The starting design is a 126-residue nanobody that rests all three CDR loops on a mostly helical surface of a DUF1266 domain-containing protein from Selenomonas.

Starting nanobody: EVQLVESGGGLVQPGGSLRLSCAASGRIFSSTAMAWYRQAPGKGRELVAGIRISGKTKYADSVKGRFTISRDNAKNTLYLQMNSLRPEDTAVYYCVAPHPGLGSGSDFNERGFKYWGQGTLVTVSS

Target: MEVQIQQEICPPPDSLTFADVDSKLLRWIEAEQAIVKVVNGWDCHKDDVQKQRKGRCYLLEKHEAGSRPQLIDQIMSLGSLSPNSVWDMSKAIELATIGYLAGYLTLREALNVSVTAGQRIQKCTSSWENMGMAYLRYLKTFEGNFERLRASEAAFEQLRNSSDSPYKAVPFEMELKKTW

Structure prediction before any mutation:
Amino acid sequence: MEVQIQQEICPPPDSLTFADVDSKLLRWIEAEQAIVKVVNGWDCHKDDVQKQRKGRCYLLEKHEAGSRPQLIDQIMSLGSLSPNSVWDMSKAIELATIGYLAGYLTLREALNVSVTAGQRIQKCTSSWENMGMAYLRYLKTFEGNFERLRASEAAFEQLRNSSDSPYKAVPFEMELKKTW
Amino acid sequence: EVQLVESGGGLVQPGGSLRLSCAASGRIFSSTAMAWYRQAPGKGRELVAGIRISGKTKYADSVKGRFTISRDNAKNTLYLQMNSLRPEDTAVYYCVAPHPGLGSGSDFNERGFKYWGQGTLVTVSS
Repeated sequence: MEVQIQQEICPPPDSLTFADVDSKLLRWIEAEQAIVKVVNGWDCHKDDVQKQRKGRCYLLEKHEAGSRPQLIDQIMSLGSLSPNSVWDMSKAIELATIGYLAGYLTLREALNVSVTAGQRIQKCTSSWENMGMAYLRYLKTFEGNFERLRASEAAFEQLRNSSDSPYKAVPFEMELKKTW
Repeated sequence: EVQLVESGGGLVQPGGSLRLSCAASGRIFSSTAMAWYRQAPGKGRELVAGIRISGKTKYADSVKGRFTISRDNAKNTLYLQMNSLRPEDTAVYYCVAPHPGLGSGSDFNERGFKYWGQGTLVTVSS
């Protein structure tokens, strides 16, 4: 993981904006996160005026990440412990993208994590369908609630079959690289 | 690589005390909840005590008021102080940690713990 810790509490200044980033890369990250967001119930847009409050609440409640240092520790742990796991790299992208909305990470930091984790996911699996199945397979090892697991499987089927599915917006195999 | 190594087990008389330690390696310690599980002979594993990243704790009813879980982030060490020990506390005690990113998502359910130490035996007997 390429996240740099500059201050314990506050992220460093950063000039990078979404306009500086290839829209296909952003769509790839969105597509990768589609199953994660549906399973976890995350629906906040980047333009939401409450995004920082919503992101901080989500990270605290779902991940016990109540500060920038705690969030970074979790991201780095995922990267070092399970660099070749679809589930763990998907969680790293989840933490990075919501960490940006929460004001814990700069856009640059979040994209650095997401590109690195995305590249690792591409080495582990070969398609959006296989990636989603790998994610659900891993969830099944932890999830004891049958209804939640069934709902997650149904959500994946809807993603696969929807005419406006994010899986259809970009090829899984597209080159992921930093242009910043 | 995660390694969890328990120590401090042994033979103790009823009413005695022991302090278990768990040394954690890698980056796991400060970024996850942690817990102690135990397994008595012929029985299943059960939660003894858990501690969240926030510091909030949970205890099995059978140990409340007698056992205290704590963590020392500077030493990457989890502790279990066991007082007023009873013969029914005899078990192998395991230090456990979940997958990173699972935080407080589980109620310390056994299925949520990916990493298990080798265990340390506590025997409470006259």

Numbering is sequential along each chain. In CDR1, R27 lies against target M76 and S77, and S31 hydrogen-bonds to target S77. In CDR2, R52 and I53 meet target E64. In CDR3, H99 hydrogen-bonds to target D88, P100 rests on target S77, L78 and L81, and L102 touches target W87 and F142. All structures and binding outcomes here are computed, not measured.

What do H99Y and P100F together do to binding? They greatly reduce predicted binding. The candidate cannot be placed reliably on the target. Two larger aromatic rings may not fit where histidine bonds to target D88 and proline sits against the target's leucines.

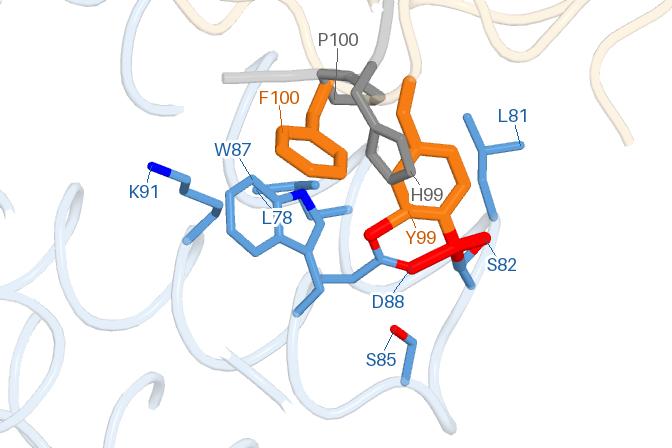
H99Y and P100F near target L78, L81 and D88, with old side chains gray, new ones orange and target residues blue. The close-ups each come from a single predicted structure, whose polar contacts are dashed; the text counts only contacts that most of the models share.

Is combining S31H, H99N, S104Y and K114H favourable or unfavourable? It is predicted to be strongly unfavourable, and no dependable complex emerges. Disrupted hydrogen bonds from S31 and H99 to target S77 and D88 are one possible cause.

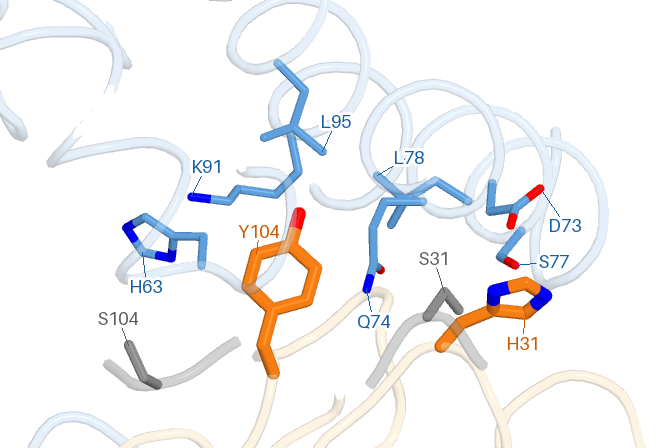
S31H and S104Y, with target H63, D73, Q74 and S77.

What would you anticipate from T32S with G112S? An improvement is predicted, and this becomes the working design. Position 32 makes no lasting contact before or after, and position 112 still only grazes target F142. Elsewhere, the backbone of binder S54 gains a hydrogen bond to target E64, while binder P100 loses contact with target S77 and binder R111 loses its bond to target E143. These shifts do not clearly explain the gain.

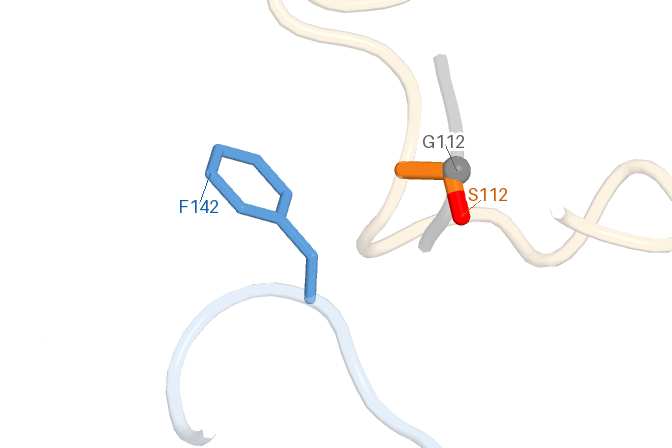
G112S beside target F142.

Does the nanobody bind better with R27L and S112Y? No, it is predicted to bind far worse, and its placement becomes uncertain. Leucine may lack arginine's reach across target M76 and S77, or tyrosine may crowd target F142.

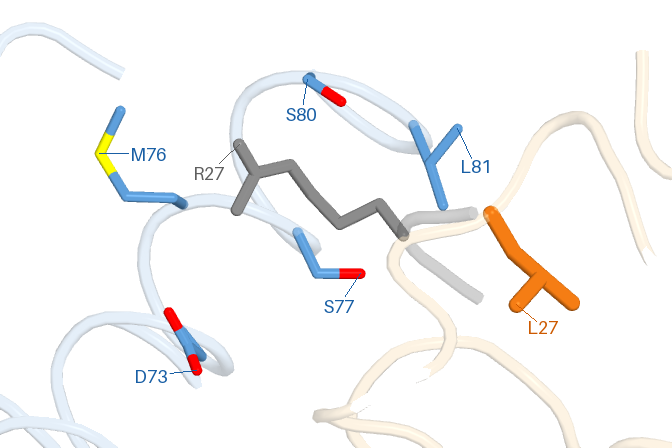
R27L near target D73, M76 and S77.

Would S31Q, H99M and S104H give you a better binder than you have now? No, a much worse one is expected. In the working design, S31 hydrogen-bonds to target S77, H99 to target D88 and Y138, and S104 to target E64. The mutations plausibly upset these bonds, though there is no trustworthy structure to check.

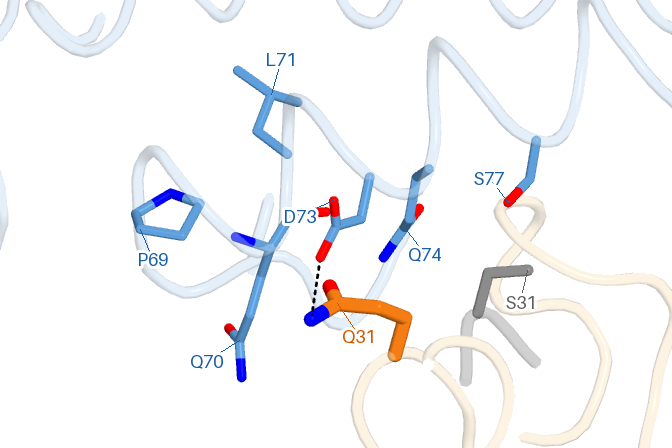
S31Q near target D73, Q74 and S77.

Is I53R with H99V affinity-enhancing, affinity-reducing or neutral? It is computed to be sharply affinity-reducing, with no clear binding mode. Valine's side chain cannot make histidine's hydrogen bonds to target D88 and Y138. Arginine might seem to suit target E64, but could disturb the packing and backbone bond that I53 already provides there.

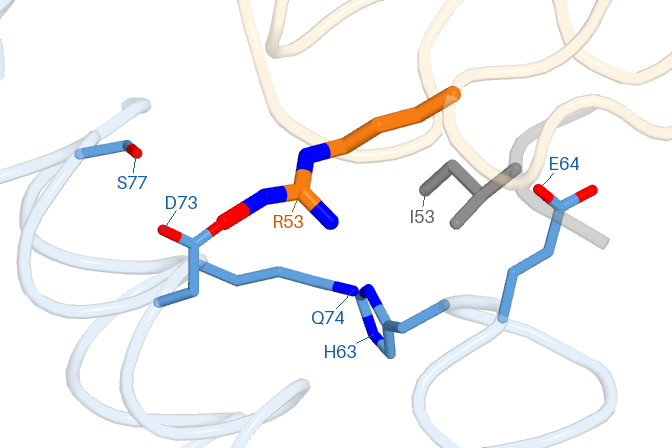
I53R near target H63, E64 and Q74.

How do R27N, S54K and S112W affect binding? Predicted binding falls steeply, and the new contacts cannot be read with confidence. Asparagine may be too short to cover target M76 and S77, lysine may unsettle the backbone bond to target E64, and tryptophan may be too bulky beside target F142.

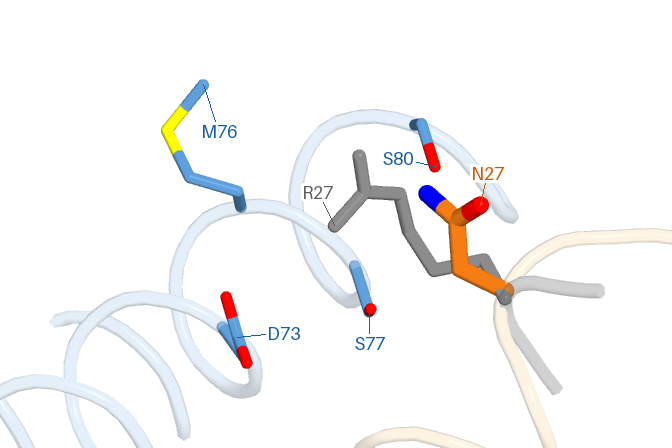
R27N near target D73, M76 and S77.

Are R52L and I53A favourable as a pair? They are highly unfavourable in the prediction, which finds no convincing fit. Both original residues lie against target E64, and R52 forms a salt bridge with it. Removing the positive charge and trimming its neighbour probably loosens that hold.

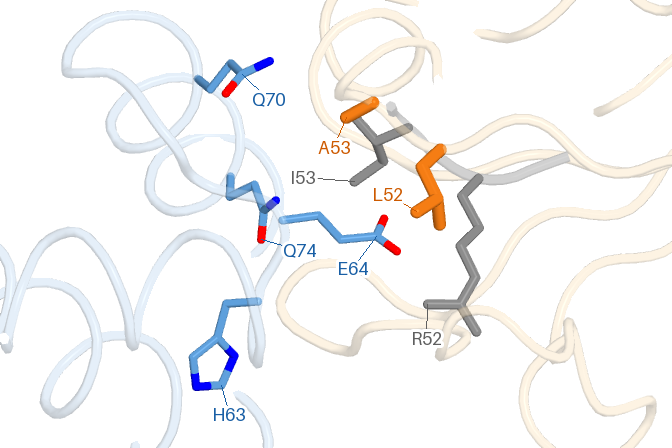
R52L and I53A near target H63, E64 and Q74.

What would you expect from P98A, L102W, S106V and K114H? Predicted binding improves, and all four mutations are carried forward. Where L102 touches only target F142 in the preceding design, tryptophan spans target W87, Y138 and F142, and its broad ring plausibly suits this aromatic patch. H114 also reaches target F142, whereas lysine has no stable contact. Positions 98 and 106 remain without steady partners, while binder S104 gains hydrogen bonds to the backbone of target E61 and K62. No single mutation can be given the credit.

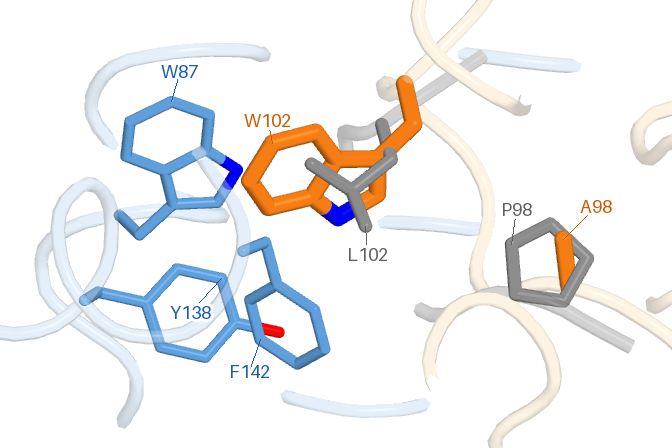
L102W and P98A, with target W87, Y138 and F142.

Is binding better with P100L, S104G and Y115F? No, it is modelled as far worse, with no settled orientation. Leucine replaces a rigid proline seated on target S77, L78 and L81, and glycine removes the hydroxyl that bonds to the target backbone. Either seems a likelier cause than the change to Y115, which only brushes target L81.

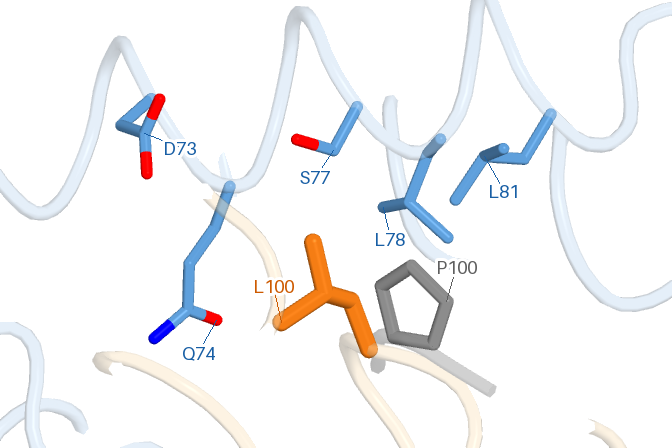
P100L near target S77, L78 and L81.

Would ordering R52K with G103R get you a better binder? No, a worse one is predicted. K52 still touches target E64 but loses the salt bridge. R103, replacing a glycine that hardly meets the target, forms a salt bridge with target E143 but sits near the positive target R148. Repulsion and the lost bridge may outweigh the new pairing.

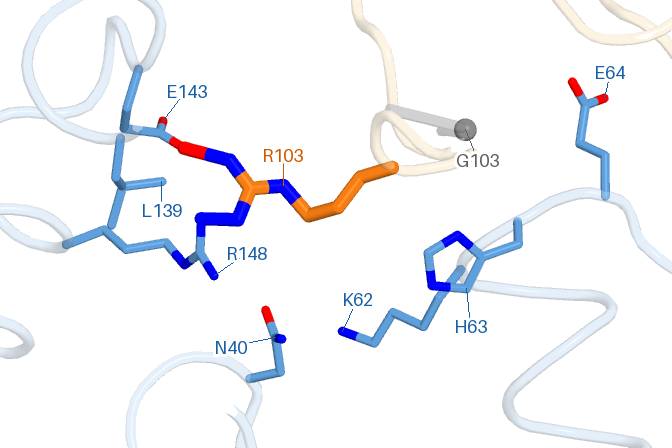
G103R near target E64, E143 and R148.

How would you classify the effect of G103Y and H114V on affinity? The pair is predicted to reduce it greatly. Y103 gains contact with target E64, but V114 gives up histidine's contact with target F142. Binder P100 also leaves target L78, and binder S104 loses bonds to target E61 and K62, suggesting that CDR3 sits less well.

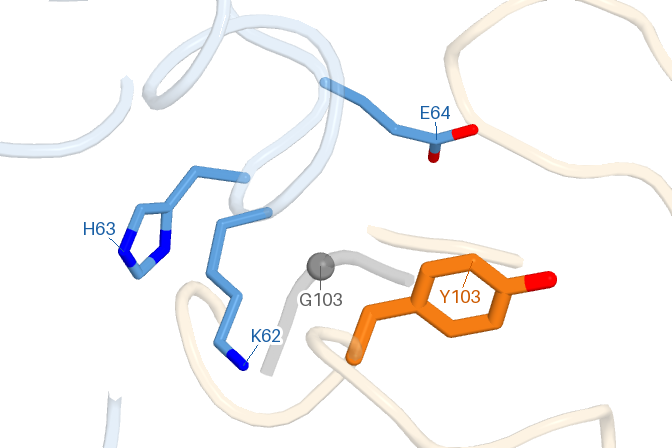
G103Y beside target K62, H63 and E64.

What is the consequence of R27Y, G101E, S104L and R111I? Computed binding is much reduced, and the complex is poorly defined. The new side chains cannot reproduce R27's salt bridge with target D73, or the side-chain hydrogen bonds from S104 and R111 to the target backbone. Glutamate also adds bulk and charge near target L78. Any of these could contribute.

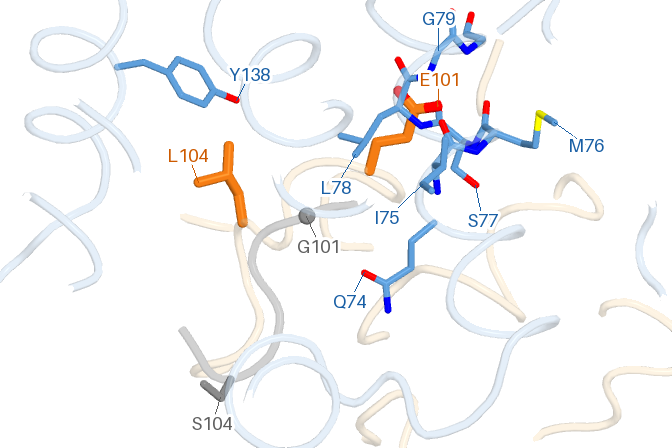
S104L and G101E laid onto the earlier design's pose, with target Q74, S77, L78 and Y138.

Are F29V, G105S and N109R favourable or unfavourable together? They are predicted to be favourable and join the working design. None of these positions holds a steady target contact before or after. Binder S54 gains packing against target E64, and binder R27 loses its backbone bond to target S77. The contacts leave the improvement unexplained, though an indirect effect on loop shape is possible.

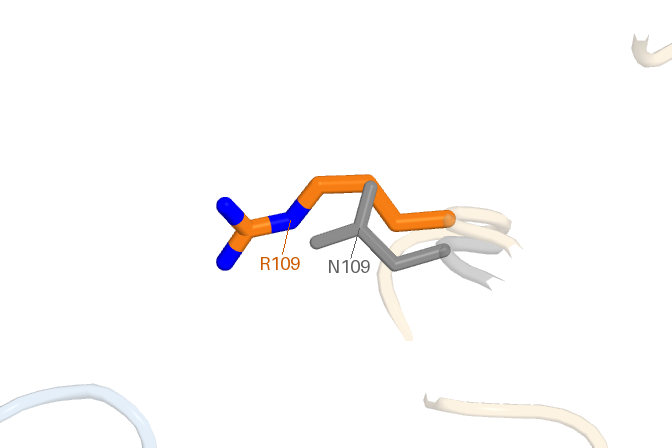
N109R, with no target residue close enough to draw.

If you tried R27K, S31R, I53F and S104D, what would you anticipate? A large decline is predicted, leaving the docking in doubt. Larger residues at 31 and 53 may crowd target Q74 and E64, while aspartate brings a negative charge near target E61. Lysine keeps the charge that pairs with target D73, but perhaps not the geometry.

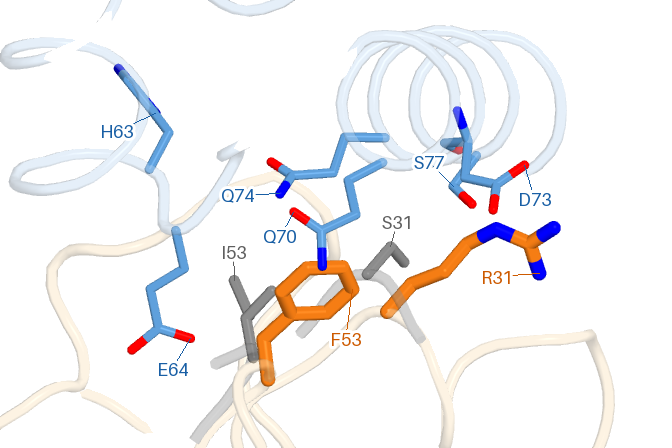
I53F and S31R near target E64, D73, Q74 and S77.

Does the nanobody bind better with S54R, H99Q, S104N and R111S? No, predicted binding is far worse. Much of the interface survives: R54 touches target L60 and E64, Q99 bonds to target D88 and Y138, and N104 bonds to target E61 and K62. However, the nanobody shifts, position 54 loses its hydrogen bonds to target E64, and S111 lacks even arginine's faint contacts. Binder W102 and H114 also part from target L139 and F142, respectively. The remaining polar bonds apparently cannot offset these losses.

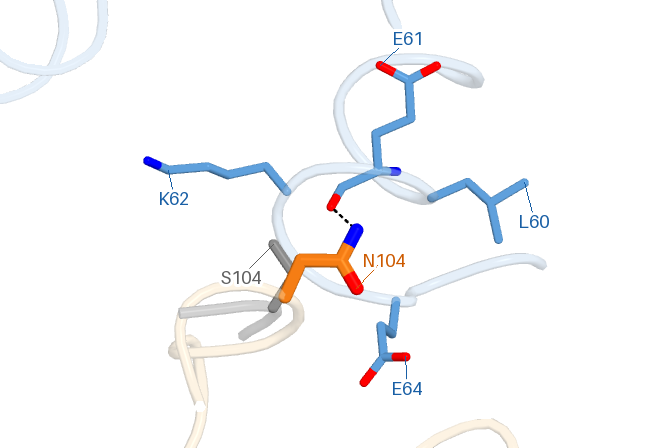
S104N near target L60, E61, K62 and E64.

The best design overall carries F29V, T32S, P98A, L102W, G105S, S106V, N109R, G112S and K114H. It is predicted to bind far better than the start, with a confidently modelled interface.

Final nanobody: EVQLVESGGGLVQPGGSLRLSCAASGRIVSSSAMAWYRQAPGKGRELVAGIRISGKTKYADSVKGRFTISRDNAKNTLYLQMNSLRPEDTAVYYCVAAHPGWGSSVDFRERSFHYWGQGTLVTVSS

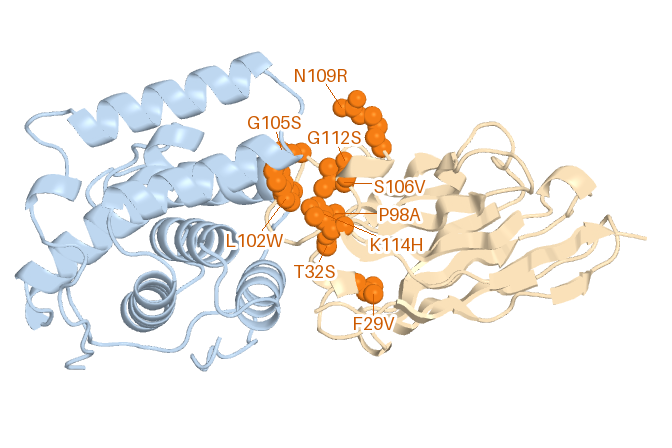
The whole final complex, with the target pale blue, the binder pale orange and side chains that differ from the start as orange spheres.

For this target, the predictions favour a binder that combines aromatic packing with well-placed polar groups. Tryptophan at 102 covers target W87, Y138, L139 and F142, histidine at 114 adds contact with target F142, and proline at 100 fits against target L78 and L81. Arginines at 27 and 52 pair with target D73 and E64, respectively, with binder I53 and S54 completing the hold on that glutamate. Histidine at 99 bonds to target D88, and small serines at 31 and 104 bond to target S77 and the backbone of target E61 and K62.

The predictions disfavour candidates that replace these arginines, serines, I53, H99 or P100, or that put bulky side chains at binder positions 103 and 112. Every improved candidate keeps those anchors and includes mutations at loop positions with little direct contact. Because the mutations always come in groups, each single-position preference remains an inference.